Side-chain replacements in a minibinder against a Marinicella sigma factor

A protein surface that mixes oily and charged groups poses a chemical problem: a binder must shield the former from water without leaving the latter short of partners. The site studied here, on an RNA polymerase sigma-70 factor (ECF subfamily) from Marinicella, was such a surface, with aromatic and aliphatic side chains lying among lysines and an arginine. All structures and binding effects described here were computed, and would need experiments to confirm them.

Target sequence: MVMQTEKIYIEYLLIQAQMGESVALQKLMPLIQQKMLSYAKRIMQGSADAEDCVQDAMMVVLKKLAQLKDPKAFHGWMYRVINTRCQDHWRRSHANRHGHRVDDMDPQAAAFQTESGEVREQVMDIKKAMSQLPQIQQSVIYLFYFEGFKVAEVAKILEKPAGTIKSLLFDARAAIKSFLKQE

Starting binder, 71 residues: DEIENMTEEERQAYLARLHEELQRILERAQNGGEPITPEDMDVFLRLWEGADPDEEEYIEVPREALAYLMN

A model of the two together, with the target as the first chain:
Amino acid sequence: MVMQTEKIYIEYLLIQAQMGESVALQKLMPLIQQKMLSYAKRIMQGSADAEDCVQDAMMVVLKKLAQLKDPKAFHGWMYRVINTRCQDHWRRSHANRHGHRVDDMDPQAAAFQTESGEVREQVMDIKKAMSQLPQIQQSVIYLFYFEGFKVAEVAKILEKPAGTIKSLLFDARAAIKSFLKQE
Amino acid sequence: DEIENMTEEERQAYLARLHEELQRILERAQNGGEPITPEDMDVFLRLWEGADPDEEEYIEVPREALAYLMN
């Protein structure tokens, strides 16, 4: 209910802002910024660059807000914008390291190796388990579970086939379960 | 593991029971301040792993549980 109420409120503010209500725009932009920042910090793993990505994404939103024809598509579109900015920034960071352009939307997952007998409180730390997932799996978990998008919607946001989204969800859940079950 | 050897009716009954149990676990944690036990976490993980992402009736409570655990 809370997630649906917020979506309805954002759609209302968007419609009012498109009609020229400056107060609606003033209320809308901080809400968008907060949602984008939460996403960017998650997939950039708290990188200082998350704020730069959000700044770039907010400029895109401001430029195209009046052109959005379907307010119900706004949430998905918003996440596609911020995801594109984060991916571009991530690629540039890797290119600077070697002077190569590397389009690595699925960074190789580091094999997680742990000793048996770890403390149970640390084993139940789902935040830590999620932070060790590849970036694409973190995006899929965030969009599907935290934002409540359906598989088809996540597929559109991340520009991947729906079958790939389901495979990424399966892999992410298995990896988190494995991390948490280490005793 | 055991889910792959079930009939579809058995799978649906299994998931429904886990879903109800997870809902009770969340109510105790949120209202009573009771800690999440390893047994409670196992209920969450079994439901989370066993539910197909397109089976929306088994997704809402896992979404709620994940949000609680991340805080």

In the starting model, the binder's second helix laid Leu45 and Trp48 against the target's Leu180, Ile176, Arg173 and Tyr145. Its third helix ran over the target's Phe144, Tyr145, Phe146 and Ile126, while acidic binder residues paired with surrounding lysines. In each round, a script made one or two replacements in the best binder so far, called the parent.

In round 1, Ile36 to Arg and Leu66 to Phe, applied together to the parent, were predicted to disfavor binding strongly. Ile36, in a loop, had made no steady contact, whereas Leu66, in the third helix, had rested on the target's Tyr145 and Phe146. The variant could not be placed reliably on the target. A rigid ring may have crowded those aromatics, but the two effects could not be separated.

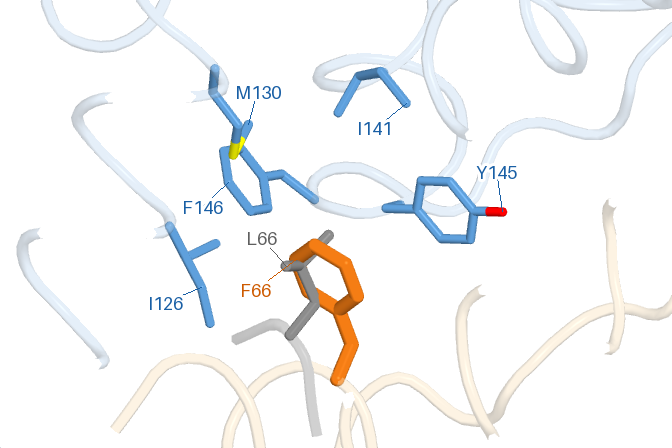
Leu66 to Phe near target Tyr145 and Phe146, with the old side chain gray, the new one orange and target residues blue. Throughout, dashed lines are the polar contacts of just the one model drawn; some don't hold up in repeat predictions, and the text doesn't count them.

With Ala51 to Trp and Arg63 to Trp in place, the binder of round 2 was predicted to underperform the parent by far. The backbone of Ala51, in the loop after the second helix, had hydrogen-bonded to the target's Arg173. Arg63, in the third helix, had bonded to the backbone of target Phe144 and Phe149 while lying against Tyr145 and Gly148. No trustworthy complex emerged. Tryptophan lacks arginine's fan of hydrogen-bond donors, although bulk at position 51 might also have mattered.

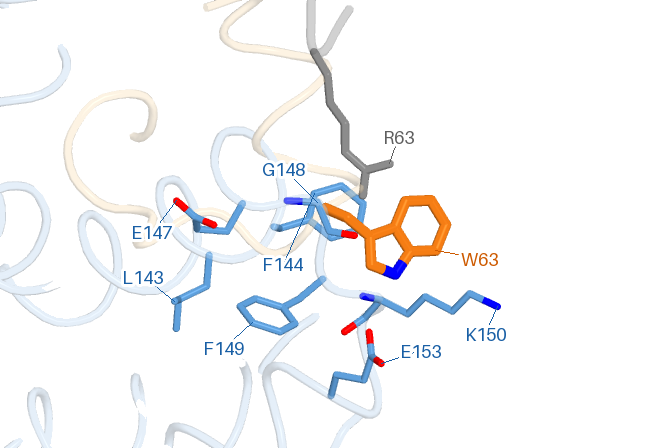
Arg63 to Trp, laid onto the parent's pose, near target Phe144, Gly148 and Phe149.

Round 3 assessed Ile59 to Gln against the target and gave a predicted gain in affinity. Both side chains lay against target Phe144 from the third helix. Nearby, binder Glu56 exchanged its salt bridge with target Lys150 for simple packing, binder Asp54 settled against target Lys166, and binder Glu49 stopped packing on target Lys177. These shifts did not clearly explain the gain, though an amide may suit a partly exposed position. Gln59 was carried forward.

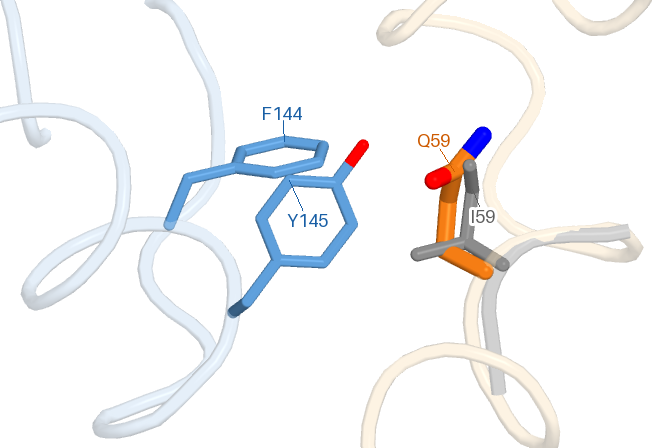
Ile59 to Gln beside target Phe144 and Tyr145.

In round 4, the modelled affinity of the Leu69 to Pro variant came out far behind the parent's. Leu69, near the end of the third helix, had covered target Ile126, and without it no reliable pose was found. Proline has no backbone amide hydrogen, so it probably disturbed the helix as well as removing a hydrophobic contact.

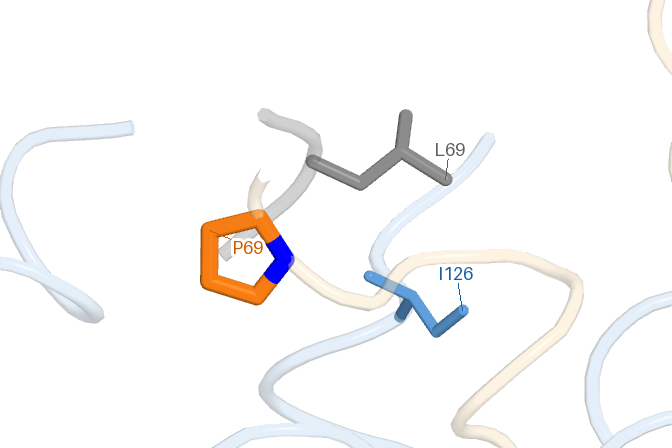
Leu69 to Pro, laid onto the parent's pose, beside target Ile126.

The Glu56 to Leu variant of round 5 seemed, by prediction, to have lower affinity than the parent. Leucine still lay against target Lys150 from the start of the third helix, and binder Glu49 regained its packing on target Lys177. Even without a steady salt bridge, glutamate was plausibly the better neighbor for an exposed positive charge.

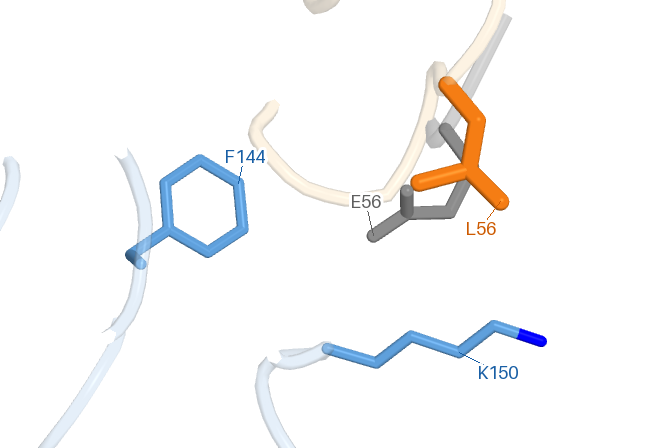
Glu56 to Leu near target Phe144 and Lys150.

With Leu45 to Trp and Glu56 to Ile in round 6, the target was predicted to be engaged far worse than by the parent. In the second helix, Trp45 added target Ile176 to leucine's contacts with Lys177 and Leu180. Ile56, however, lost touch with target Lys150, and the backbone bond from binder Ala51 to target Arg173 disappeared. The ring's wider reach did not rescue the pair, and neither replacement could be blamed alone.

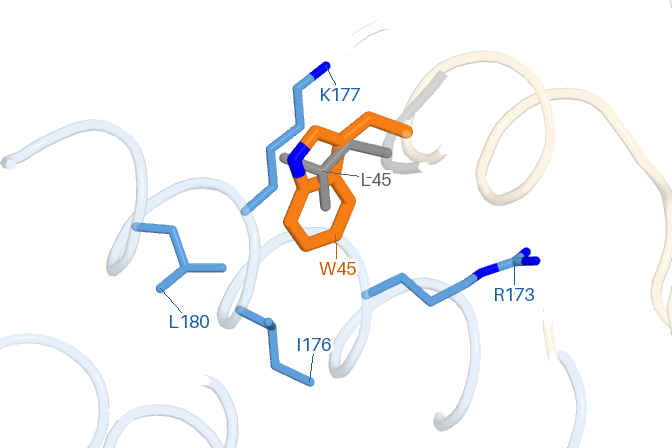
Leu45 to Trp among target Arg173, Ile176, Lys177 and Leu180.

Applied to the parent in round 7, Met41 to Leu and Pro62 to Ile were predicted to favor binding. The binder shifted on the target, and position 41, in the second helix, moved from target Met124 to Gln122. Ile62, in the third helix, reached target Tyr145, where proline had made no steady contact. Binder Ile36 now met target Glu115 and Val119, forming a backbone hydrogen bond with the former. In exchange, binder Leu45, Leu66 and Leu69 left target Lys177, Phe146 and Ile126, respectively. Covering the tyrosine and removing a helical proline may both have helped, but credit belonged to the pair, which was carried forward.

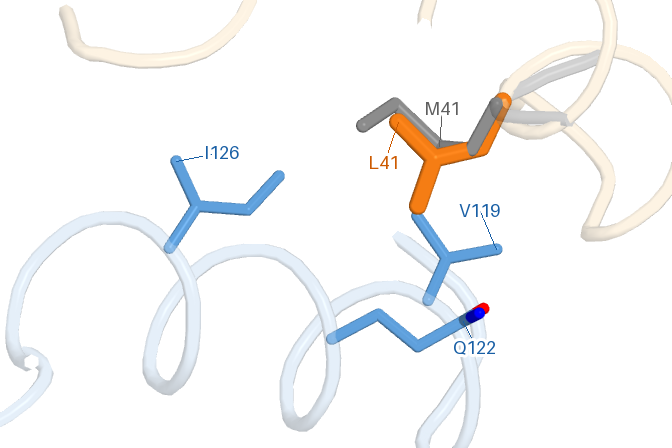
Met41 to Leu, with the old binder laid onto the new pose, near target Val119, Gln122 and Ile126.

With Glu49 to Arg and Leu66 to Tyr, the binder of round 8 underperformed the parent in the prediction. Glu49, in the second helix, had formed a salt bridge with target Lys177, and arginine put a like charge there instead. Tyr66 spread from target Tyr145 onto Met130 and Phe146, but binder Leu45 left target Leu180 and binder Gln59 lost a hydrogen bond it had by then formed with target Tyr145. Repulsion was a plausible cause, though not an isolated one.

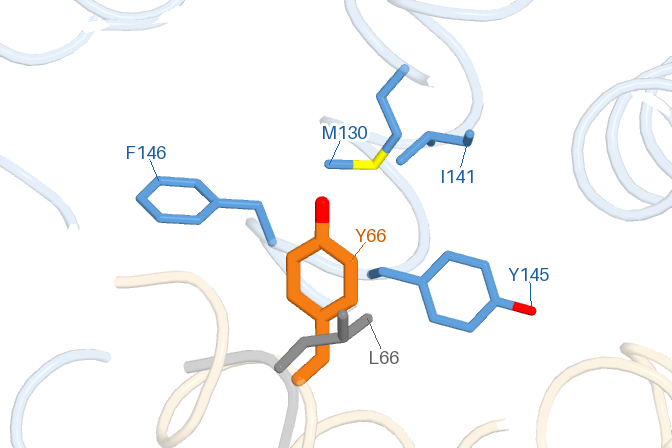
Leu66 to Tyr among target Met130, Tyr145 and Phe146.

Round 9 assessed Arg63 to Leu with Leu66 to Asn and gave a large predicted loss in affinity. The pair removed the donors that had bonded to the backbone of target Phe144 and Phe149, and put a small polar group where leucine had covered target Tyr145. The model no longer settled on a credible complex.

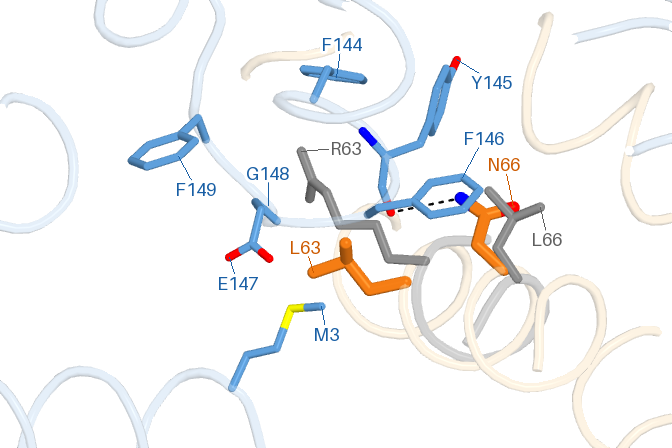
Arg63 to Leu and Leu66 to Asn near target Phe144, Tyr145, Phe146 and Phe149.

In round 10, the computed affinity of the Leu66 to Ile variant came out behind the parent's. Isoleucine touched both Tyr145 and Phe146 of the target, but binder Met70 lost Phe146 and binder Ile36 lost its backbone bond to target Glu115. Branching next to the backbone may have suited this helical position less well, despite equal size and similar hydrophobicity.

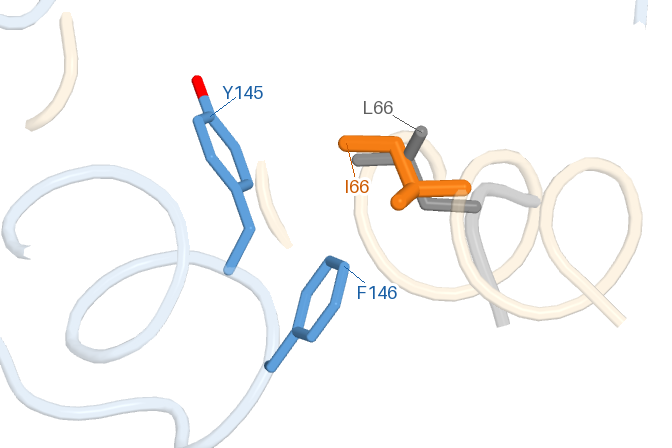
Leu66 to Ile against target Tyr145 and Phe146.

The predicted affinity of the Arg63 to Leu variant in round 11 appeared far lower than the parent's. Leucine stayed against target Tyr145 but could not bond to the backbone of Phe144 and Phe149. The pose shifted, and although binder Met70 reached target Met130, binder Ile36 lost target Glu115 and Val119. This replacement was thus damaging even without Asn66, suggesting that arginine's hydrogen bonds held the binder in register.

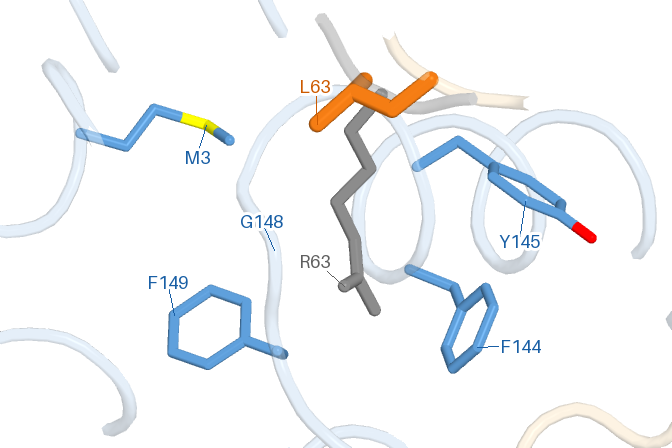
Arg63 to Leu near target Phe144, Tyr145, Gly148 and Phe149.

With Glu49 to Lys and Ala51 to Met in round 12, modelled engagement of the target was far worse than with the parent. No dependable pose remained. Lysine reversed the charge facing target Lys177, while methionine enlarged the loop residue whose backbone had bonded to target Arg173. Either could have been responsible.

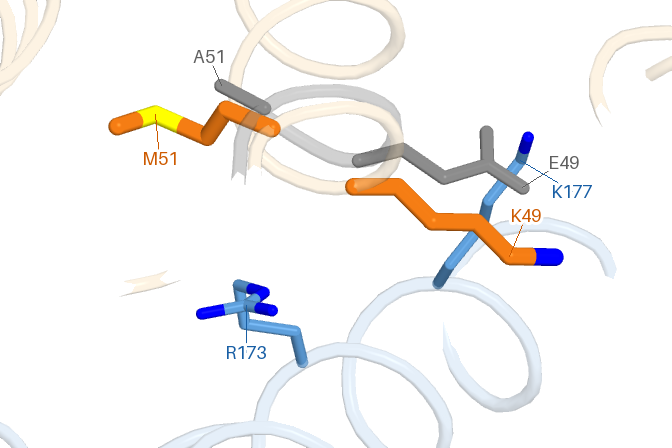
Glu49 to Lys and Ala51 to Met near target Arg173 and Lys177.

Applied to the parent in round 13, Glu49 to Phe was predicted to favor binding. The salt bridge with target Lys177 gave way to a ring lying against Arg173, Ile176, Lys177 and Leu180. Binder Trp48 gained target Met130 and stopped packing on Arg173, which binder Pro53 now touched, and binder Leu66 recovered target Phe146. Binder Asp52 lost its salt bridge to target Lys166, and binder Ile36 its bond to target Glu115. Lysine and arginine have long hydrocarbon stems, and covering these along with two aliphatic residues was apparently worth more than an exposed ion pair. Phe49 was carried forward.

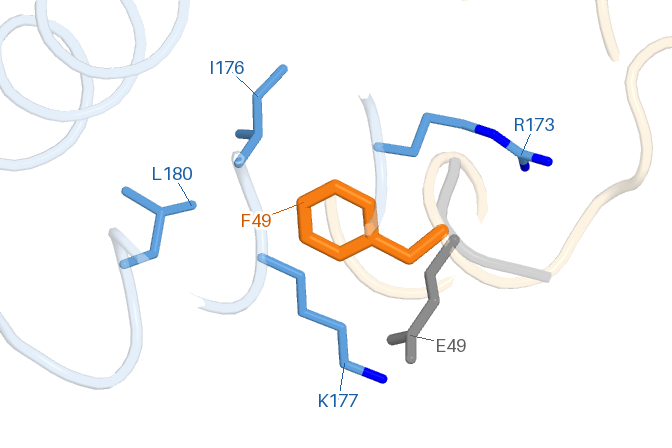
Glu49 to Phe against target Arg173, Ile176, Lys177 and Leu180.

With Arg63 to Glu, the binder of round 14 was expected to fall far short of the parent. Glutamate only grazed target Lys127 in a shifted pose. Binder Trp48 lost its hydrogen bond to target Tyr145, and binder Pro38 and Leu45 left target Glu118 and Leu180. A carboxylate cannot donate to backbone carbonyls, so here too the loss of arginine's bonding was the likely cause.

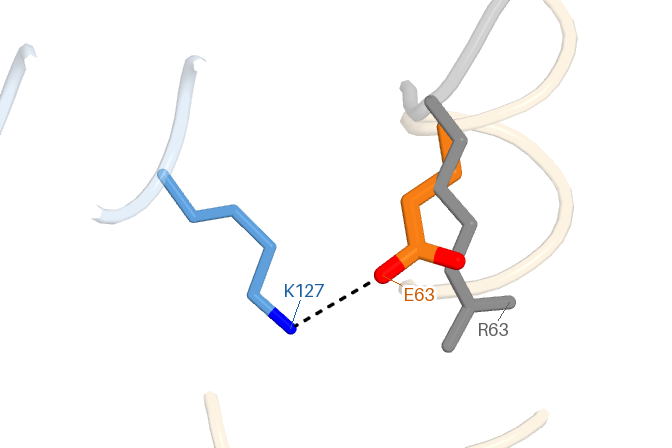
Arg63 to Glu, with the old binder laid onto the new pose, near target Lys127.

Round 15 assessed Ile36 to His with Leu69 to Trp and gave a large computed loss in affinity. The original side chains had rested on target Val119 and Val123, respectively, and the variant had no convincing pose. Rings may have fitted these small aliphatic partners poorly, though neither replacement was tested alone.

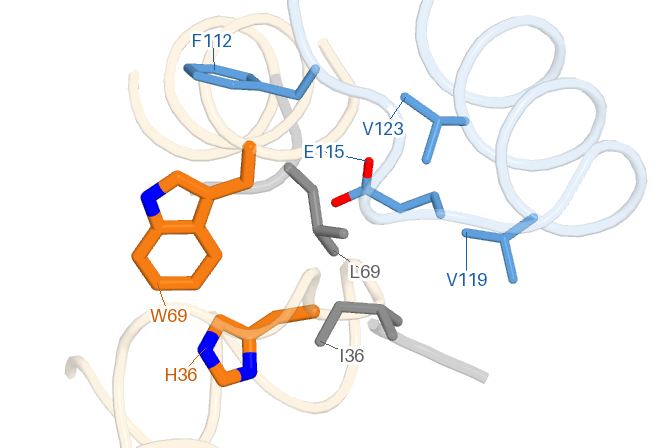
Ile36 to His and Leu69 to Trp, laid onto the parent's pose, near target Val119 and Val123.

In round 16, the predicted affinity of the Asp1 to Gln variant came out about even with the parent's. The terminal aspartate had only brushed target Lys177, and glutamine made no lasting contact, so little was at stake. The parent was kept.

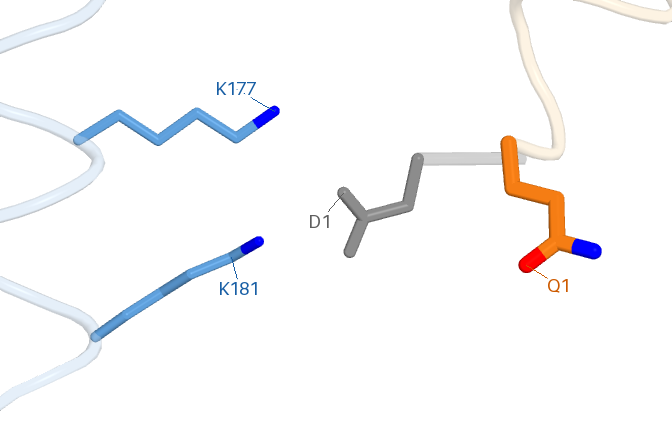
Asp1 to Gln near target Lys177 and Lys181.

The Asp54 to Gln variant of round 17 seemed to have much the same modelled affinity as the parent. This loop residue still lay against target Lys166, with a hydrogen bond replacing the salt bridge. A backbone bond to target Arg173 also passed from binder Trp48 to Phe49. A neutral polar partner apparently served the lysine about as well, and Asp54 was retained.

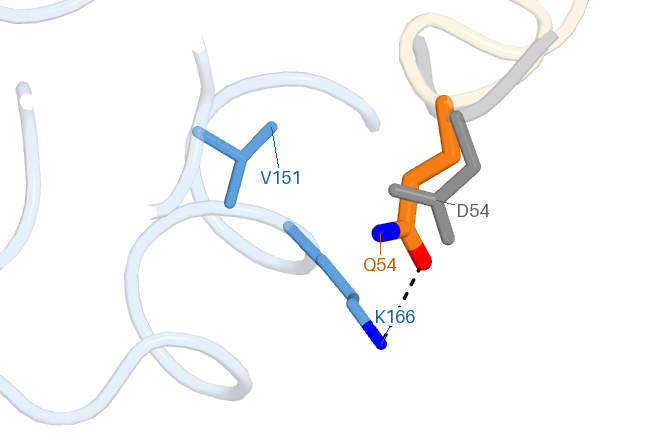
Asp54 to Gln near target Val151 and Lys166.

With Gln59 to Tyr in round 18, the target was predicted to be engaged far worse than by the parent. Tyrosine still touched target Phe144, but binder Arg63, one helical turn away, lost both bonds to the target backbone, and binder Met70 left target Val123. The larger ring probably disturbed the seating of the arginine.

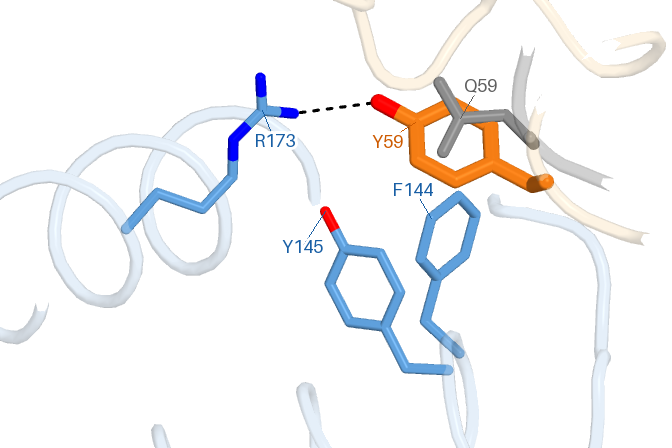
Gln59 to Tyr near target Phe144, Tyr145 and Arg173.

The best design overall was that of round 13, which combined Met41 to Leu, Glu49 to Phe, Ile59 to Gln and Pro62 to Ile. It was predicted to bind far better than the starting binder, through a confidently modelled interface.

Final binder: DEIENMTEEERQAYLARLHEELQRILERAQNGGEPITPEDLDVFLRLWFGADPDEEEYQEVIREALAYLMN

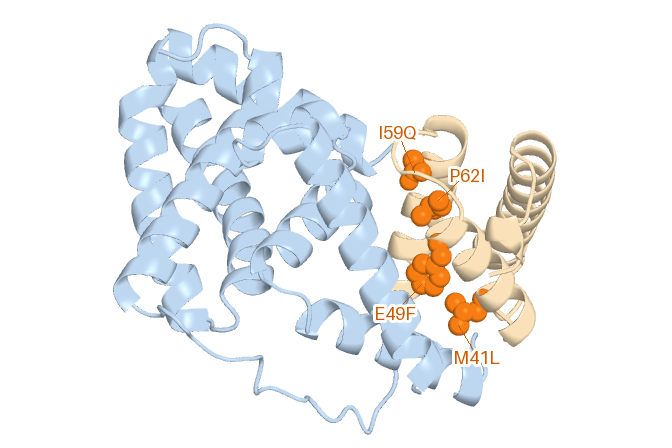
The final complex, with the target pale blue, the binder pale orange and side chains that differ from the start as orange spheres.

The predictions favored arginine at binder position 63, donating hydrogen bonds to the backbone of target Phe144 and Phe149, with glutamine at 59 beside it. They favored phenylalanine at binder position 49, spanning target Arg173, Ile176, Lys177 and Leu180. Binder Trp48, never varied, packed among target Ile126, Met130, Tyr145 and Ile176 and hydrogen-bonded to the tyrosine. The best model covered target Tyr145 and Phe146 with binder Ile62 and Leu66, and the stretch from target Val119 to Lys127 with binder Ile36, Pro38, Leu41, Leu69 and Met70. At the edge, binder position 54 accepted either aspartate or glutamine, and 56 favored glutamate over leucine.

The predictions argued against losing Arg63, placing a bulky ring at binder position 59, putting isoleucine at 66 or introducing proline at 69. On the weaker evidence of paired replacements, they also discouraged positive charge at binder position 49, large side chains at 51 and rings at 36, 45, 66 and 69. Added contacts did not reliably improve predicted binding, and were best sought where they left the hydrogen bonds to the target intact.